# Side-chain swaps in a minibinder for UTP--glucose-1-phosphate uridylyltransferase

A tyrosine stands out from one strand of the target, UTP--glucose-1-phosphate uridylyltransferase, offering a broad aromatic face to a partner. A 94-residue minibinder lies against that strand and the nearby helices. Every structure and verdict here comes from computation, and no affinity has been measured.

Target sequence: MNLESNGKFKELEKTKEPTNLVNLFYVRQKEQKGLGDAVLCAKQFIGNEPFAILLGDDIVKGETPAIKQLMQKYEETGKSVIGVQEVQPSETHRYGIINPISSNGRLYQVNNFVEKPKEGTAPSNLAIMGRYVLSPQIFNYLENQGIGAGGEVQLTDAIERLNQDDNVFAYDFEGKRYDVGEKIGFVKTTIDFALNNDDMKDEITKFLKNL

Starting binder: GDDLDDLAERFRVNLQVHINDEDGDDDYELTPDNLPIDDDDDDNDQFFLIAIEILPDGRRWTILIEISREEFRDIVRADDPLLAGLRVLRRHLN

A model of the two together, with the target as the first chain:
Amino acid sequence: MNLESNGKFKELEKTKEPTNLVNLFYVRQKEQKGLGDAVLCAKQFIGNEPFAILLGDDIVKGETPAIKQLMQKYEETGKSVIGVQEVQPSETHRYGIINPISSNGRLYQVNNFVEKPKEGTAPSNLAIMGRYVLSPQIFNYLENQGIGAGGEVQLTDAIERLNQDDNVFAYDFEGKRYDVGEKIGFVKTTIDFALNNDDMKDEITKFLKNL
Amino acid sequence: GDDLDDLAERFRVNLQVHINDEDGDDDYELTPDNLPIDDDDDDNDQFFLIAIEILPDGRRWTILIEISREEFRDIVRADDPLLAGLRVLRRHLN
Repeated sequence: MNLESNGKFKELEKTKEPTNLVNLFYVRQKEQKGLGDAVLCAKQFIGNEPFAILLGDDIVKGETPAIKQLMQKYEETGKSVIGVQEVQPSETHRYGIINPISSNGRLYQVNNFVEKPKEGTAPSNLAIMGRYVLSPQIFNYLENQGIGAGGEVQLTDAIERLNQDDNVFAYDFEGKRYDVGEKIGFVKTTIDFALNNDDMKDEITKFLKNL
Repeated sequence: GDDLDDLAERFRVNLQVHINDEDGDDDYELTPDNLPIDDDDDDNDQFFLIAIEILPDGRRWTILIEISREEFRDIVRADDPLLAGLRVLRRHLN
């Protein structure tokens, strides 16, 4: 177990089997540095390879996992791919919004990103949905990034700079999104999963029908 | 969705804690016995599941998944942490 000065990394070994290991890693920071710093700390596991990020505030249900759709587009383009979906124009202020240049089907070339635009000013209705497939070049931008607004290292700032040097695409992935960071979204997600679980679906269906 | 046996064949699963320590200068070593899973901390702590998928052609994908403190706690305290981790993975991959 190696401990680094910028953090301590400990592996909690639950099993010795090579293919079914559960390991625990700890990263300790003296200052809050944001999502970008957390991603940079994961570099030791990622190495110089493309990788995926899923944020915890969104659950996406569909026949093909959203992240797999993004991975496919990464394989087709060789470029980083940001997951987006259309939202209502009245909701764009809640999200990071892409400003697209062009599209080929659901795949967009991106000019720039706008964080939480004022109502009526969004450049599109395509909102970033906490799903990313990134080339390892992103680490060059994360490592050299100064502290952004609010004193944090922001992943989106690094993605913006990567896009200036090497195209970043956005993909309007298929799937039903649930925002589990809000109470109503959590309830809807819980009900939907129960309805698709053989152990629970008959009971929850009867419960819902008798409301 | 993928069943748990399929996921277990395709993935290696790791847990990671990223703690934002605003107080600074603690000199204690974090161990499995003193993990910050029982703290009533605010939103400064970040928890991640790291899944490594090995594709049939030998390529690999590392997937960094932000998870809740509750999800992290459920995995660490489970009788079978690998199974618990795979269930959390399945929920987020959907």

In the starting model, the binder's first strand pairs with the target's Asn23 to Gln29, a stretch that includes the tyrosine, Tyr26. Its third strand pairs with the target's Ala52 and Leu54. Each variant changes the binder and is compared with the baseline, the best design so far.

## Glu29Gly + Glu66Pro

Is the Glu29Gly + Glu66Pro variant worth synthesizing if my goal is tighter binding?

No, it is predicted to bind worse. In a binder loop, Glu29 forms a salt bridge with the target's Lys10, whereas glycine makes no lasting contact. On the third strand, Glu66 hydrogen-bonds to the backbones of the target's Leu54 and Gly56, while proline only rests against Leu55. Proline has no backbone NH to donate, which may explain the lost strand pairing. The binder also moves, and the two swaps' effects cannot be separated.

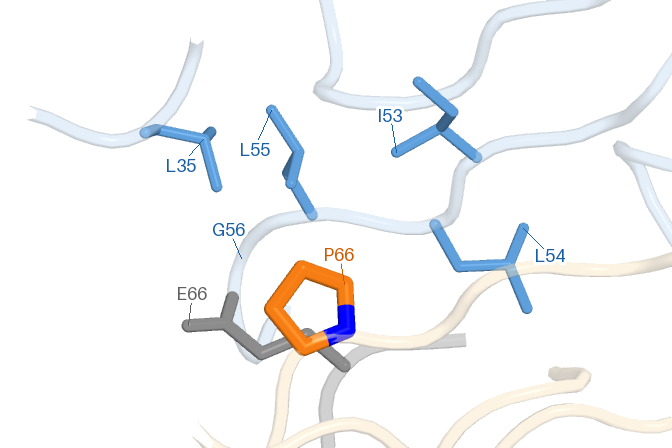
Glu66Pro near the target's Leu54, Leu55 and Gly56, with the old side chain in gray, the new one in orange and target residues in blue. These views use one predicted model apiece and draw its polar contacts as dashes; the description keeps to bonds found in a majority of the models.

## Glu29Leu + Ile65Glu

I need a binder at least as good as the baseline. Does Glu29Leu + Ile65Glu clear that bar?

No, it falls short in the prediction. Leucine trades the salt bridge to the target's Lys10 for packing against Phe9. On the third strand, Glu65 still touches the target's Leu54, but puts a charge where isoleucine offers a hydrophobic match. The binder shifts, and its Leu15 and Val17 lose backbone bonds. Either swap could be responsible.

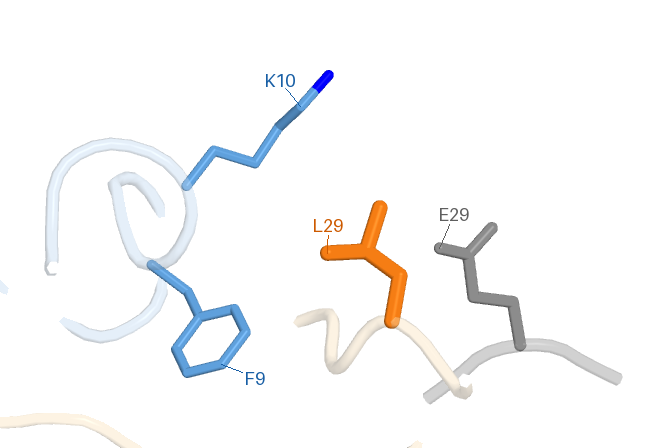
Glu29Leu beside the target's Phe9 and Lys10, with the old binder laid onto the new pose.

## Pro32Lys

Does the Pro32Lys variant lose affinity for the target?

No, it is predicted to gain affinity, and it becomes the baseline. This loop position packs against the target's Leu12 with either side chain. The differences lie on the binder's first strand: Gln16 gains a hydrogen bond to the backbone of the target's Ala38 and His18 reaches Cys41, while Ile19 leaves Tyr26. Removing a rigid proline may let the chain settle better, though the local contact does not explain the gain.

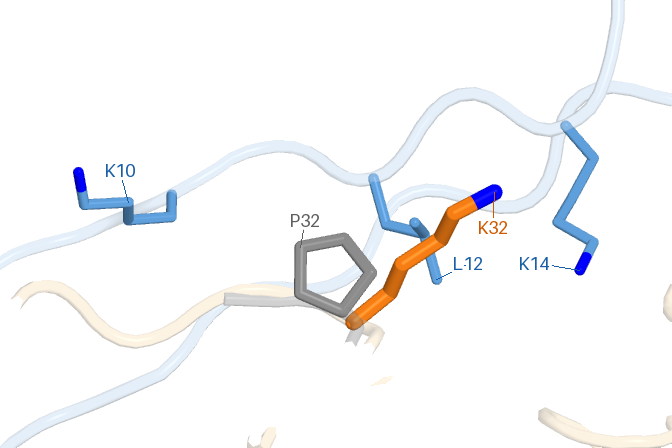
Pro32Lys near the target's Lys10, Leu12 and Lys14.

## Glu70Ala

Would the Glu70Ala variant be a stronger or a weaker candidate for binding the target?

Neither; the model rates it about equal. Position 70, in the binder's second helix, has no persistent target contact as glutamate or alanine, so the charge seems dispensable. The binder's Ile19 returns to the target's Tyr26 without a clear benefit, and the baseline keeps Glu70.

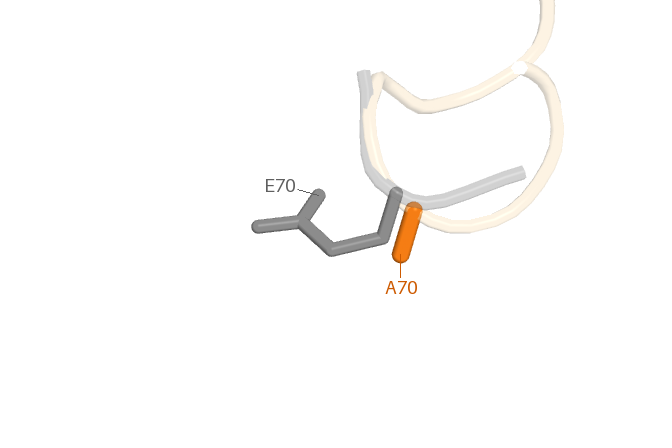
Glu70Ala, with no target residue close enough to be drawn.

## Glu66Gln

Is Glu66Gln worth making in pursuit of tighter binding?

No, its predicted binding is worse. Glutamine keeps the backbone pairing with the target's Leu54 and the packing on Leu55, and adds a hydrogen bond to the Gly56 backbone that the current baseline lacks. Yet the binder shifts, and its Leu15 loses backbone bonds to the target's Asn23 and Phe25. The contacts at position 66 do not reveal why removing the charge has this effect.

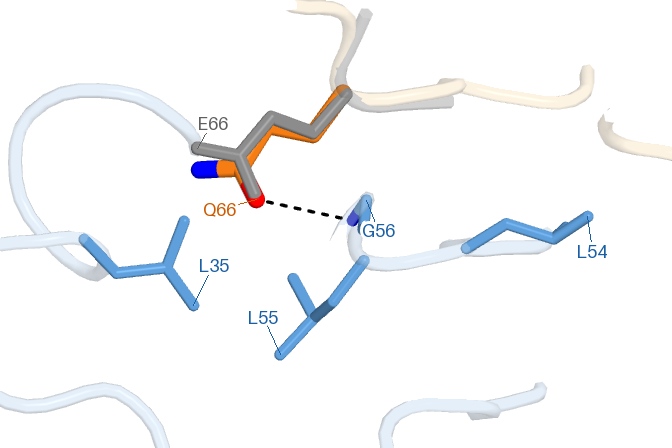
Glu66Gln alongside the target's Leu54, Leu55 and Gly56.

## Leu15Pro

If I need to match the baseline at least, does Leu15Pro qualify?

No, it is expected to fall short. On the binder's first strand, Leu15 packs against the target's Val22 and Leu24 and pairs through its backbone with Asn23 and Phe25. Proline merely grazes Val22. The strand realigns, with the binder's Gln16 and His18 now bonding to the target's Leu24. Proline's ring and missing NH probably make it a poor fit for the original pairing.

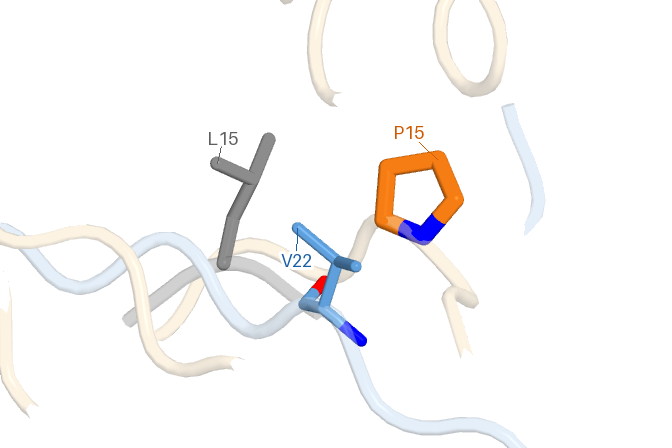
Leu15Pro near the target's Val22, with the old binder superimposed on the new pose.

## Arg10Gln

Does Arg10Gln cost the binder affinity?

Yes, affinity is lost in the prediction. Arg10, in the binder's first helix, sits close to the target's Lys68, where the like charges should repel. Glutamine removes that encounter and makes no steady contact of its own, yet the binder moves. The contacts do not explain the loss; arginine may help hold the binder's own shape.

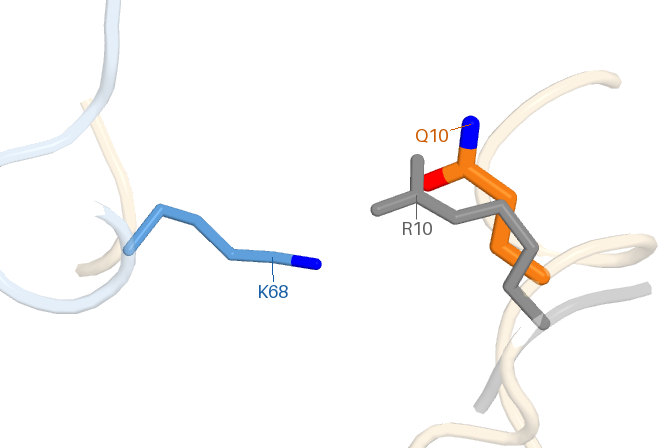
Arg10Gln near the target's Lys68.

## Ile19His

Would Ile19His make a stronger or a weaker candidate?

Weaker, the model suggests. On the first strand, Ile19 makes backbone bonds with the target's Val27 and Gln29. Histidine gives these up and instead packs against and hydrogen-bonds to Tyr26, while the rest of the strand realigns. Isoleucine's branched side chain favors strand geometry, and the new tyrosine contact apparently cannot replace the pairing.

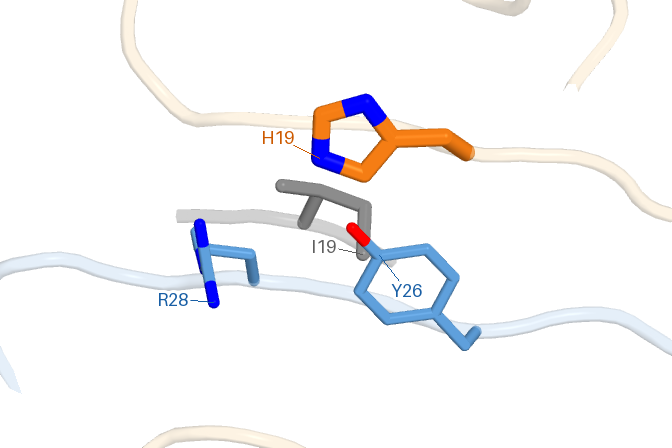
Ile19His by the target's Tyr26 and Arg28, with the old binder laid onto the new pose.

## Leu4Ala + His18Arg

Is Leu4Ala + His18Arg worth synthesizing for a tighter grip?

No, it is computed to bind worse. Position 4, in the binder's first helix, has no stable target contact either way. His18, on the first strand, nestles among the target's Val27, Asp37, Ala38 and Cys41 and hydrogen-bonds to Gln29. In the shifted pose, arginine lies instead against Phe9, Phe25 and Phe45, bonding to Tyr26 and Gln44. It may be too long for the histidine's niche, but Leu4Ala could also disturb the binder's fold.

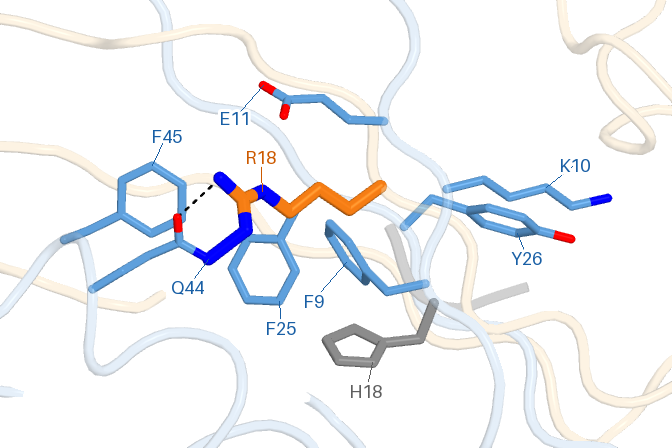
His18Arg among the target's Phe9, Phe25, Tyr26, Gln44 and Phe45, with the old binder overlaid on the new pose.

## Val13Met + Asp21His

I want nothing weaker than the baseline. Does Val13Met + Asp21His pass?

No, its predicted binding is weaker. On the first strand, Met13 packs on the target's Val22, which valine only brushes. In the following loop, Asp21 has a salt bridge to the target's Arg28 and backbone pairing with Gln29; histidine keeps neither, and the binder shifts. Losing the acid is a plausible cause, though it is not tested alone.

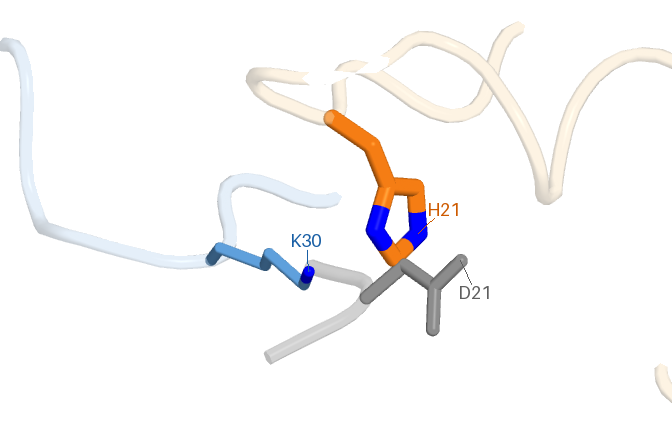
Asp21His near the target's Lys30, with the old binder laid onto the new pose.

## Asp26Glu + Leu64Met

Does Asp26Glu + Leu64Met give up affinity?

Yes, the model predicts a loss. The binder's loop residue Asp26 only skims the target's Arg28, and glutamate has no lasting contact. On the third strand, Met64 keeps leucine's packing on the target's Val39 and Ala42 and its backbone bonds to Ala52 and Leu54, and also reaches Ala38. However, the pose changes and the binder's Asp21 loses its salt bridge to Arg28. Neither swap can be singled out.

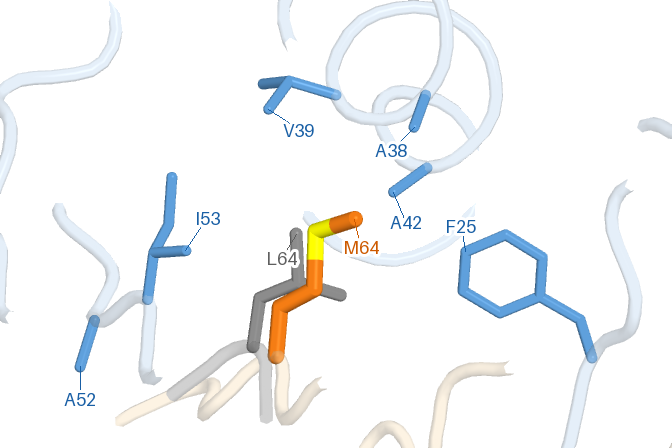
Leu64Met among the target's Ala38, Val39, Ala42 and Ala52.

## Asp80Ile

Is Asp80Ile a stronger or a weaker candidate?

Neither; its predicted binding is about the same. In a binder loop, Asp80 makes only glancing contact with the target's Asn20, and isoleucine finds no steady partner. A hydrophobic side chain seems to have nothing to pack against here, and the baseline stands.

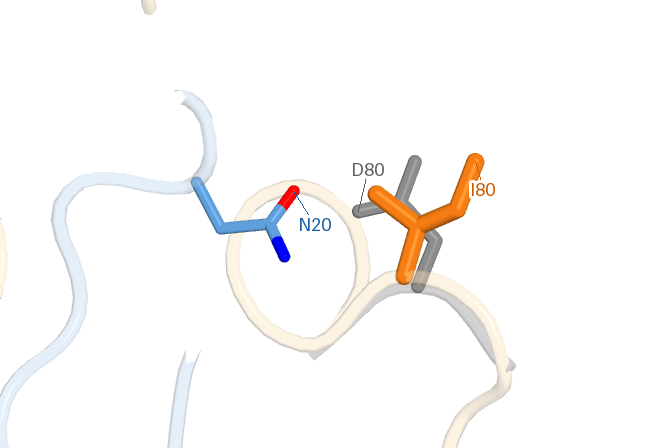
Asp80Ile near the target's Asn20.

## Glu53Asn + Leu64Ile

Is Glu53Asn + Leu64Ile worth making if I want tighter binding?

No, it is predicted to bind far worse. On the binder's second strand, Glu53 forms a salt bridge with the target's Lys68; neutral asparagine loses it and just grazes Leu21 and Val22. Ile64 keeps leucine's contacts and adds the target's Phe51 and Ile53, but the binder moves and its first strand changes partners. The lost charge, the altered branching at position 64, or both may be to blame.

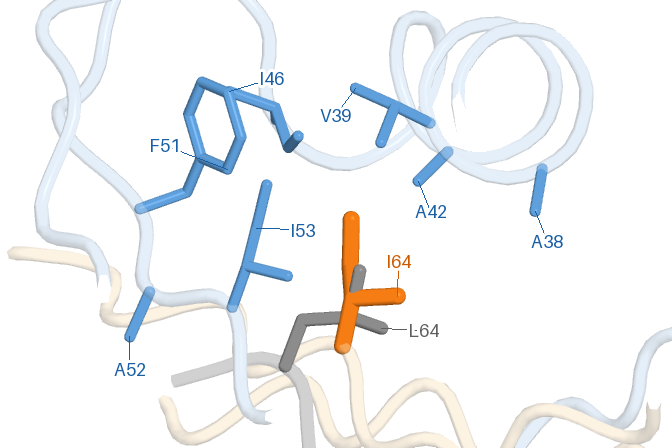
Leu64Ile among the target's Val39, Ala42, Phe51, Ala52 and Ile53.

## Asp3Ser + Ile50Val

I need to equal the baseline or better it. Does Asp3Ser + Ile50Val manage that?

Yes, it is predicted to surpass it, and both swaps join the baseline. Position 3, near the binder's N-terminus, has no steady target contact before or after. On the second strand, valine packs on the target's Phe45 just as isoleucine does. A slightly smaller hydrophobic side chain might sit more comfortably, but the contacts neither explain the gain nor assign it to one swap.

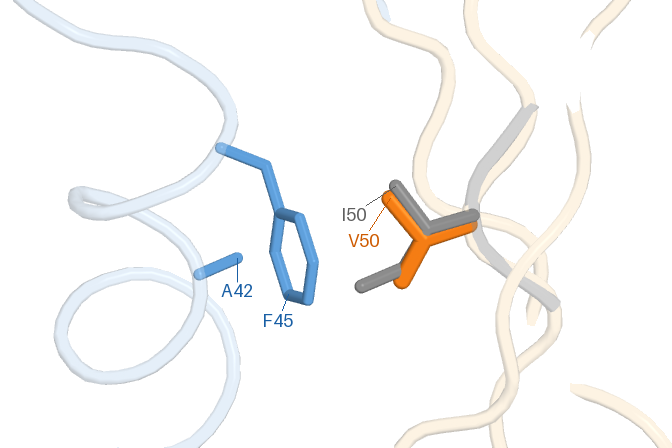
Ile50Val beside the target's Ala42 and Phe45.

## Glu66Gln on the updated baseline

Does Glu66Gln lose affinity in this background?

Yes, predicted affinity drops here too. Glutamate and glutamine make the same contacts with the target's Leu54, Leu55 and Gly56. Again the binder shifts, and its Asn14 loses hold of the target's Asn23, Phe25 and Phe45. The repeat suggests that the negative charge helps maintain the pose, although no salt bridge to the target accounts for it.

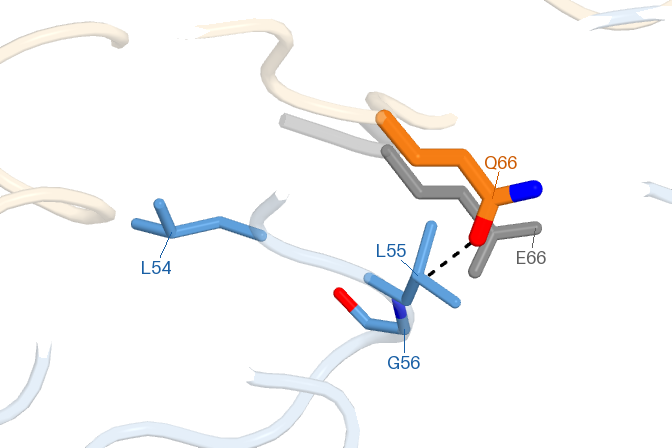
Glu66Gln next to the target's Leu54, Leu55 and Gly56.

## The resulting design

The best design carries Asp3Ser + Pro32Lys + Ile50Val. It is predicted to bind better than the starting binder, and its interface is modelled with confidence.

Final binder: GDSLDDLAERFRVNLQVHINDEDGDDDYELTKDNLPIDDDDDDNDQFFLVAIEILPDGRRWTILIEISREEFRDIVRADDPLLAGLRVLRRHLN

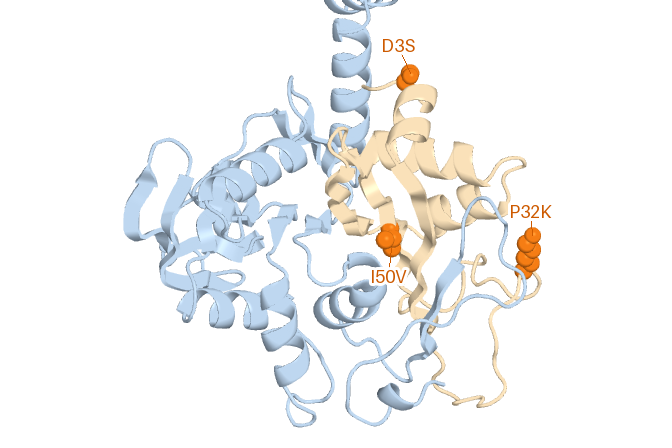
The whole final complex, with the target in pale blue, the binder in pale orange and side chains that differ from the start as orange spheres.

## What does this target want from a binder?

The predictions favor two stretches of backbone pairing. The binder's Leu15, Val17, Ile19 and Asp21 pair along the target's Asn23 to Gln29, while its Thr62, Leu64 and Glu66 pair with Ala52 and Leu54. Hydrophobic, strand-friendly side chains suit binder positions 15, 17 and 19, and His18 fits beside the target's Ala38 and Cys41.

The modelled core is hydrophobic. The binder's Trp61 lies among the target's Pro50, Phe51, Met71, Tyr74 and Val133, although that position is never varied. Its Leu64 meets Val39 and Ala42, its Ile65 meets Leu54, and its Val50 meets Phe45. Around these, the binder's Asp21, Glu53 and Arg59 complement the target's Arg28, Lys68 and Glu75. The models also prefer glutamate to glutamine at binder position 66, lysine to proline at 32 and, despite the nearby like charge, arginine to glutamine at 10. Positions 70 and 80 tolerate the swaps tried.

The predictions argue against proline in the paired strands and against combinations that remove the salt-bridging acids. Above all, they disfavor gaining a local contact at the price of the overall fit, since every variant that shifts the pose is predicted to bind worse.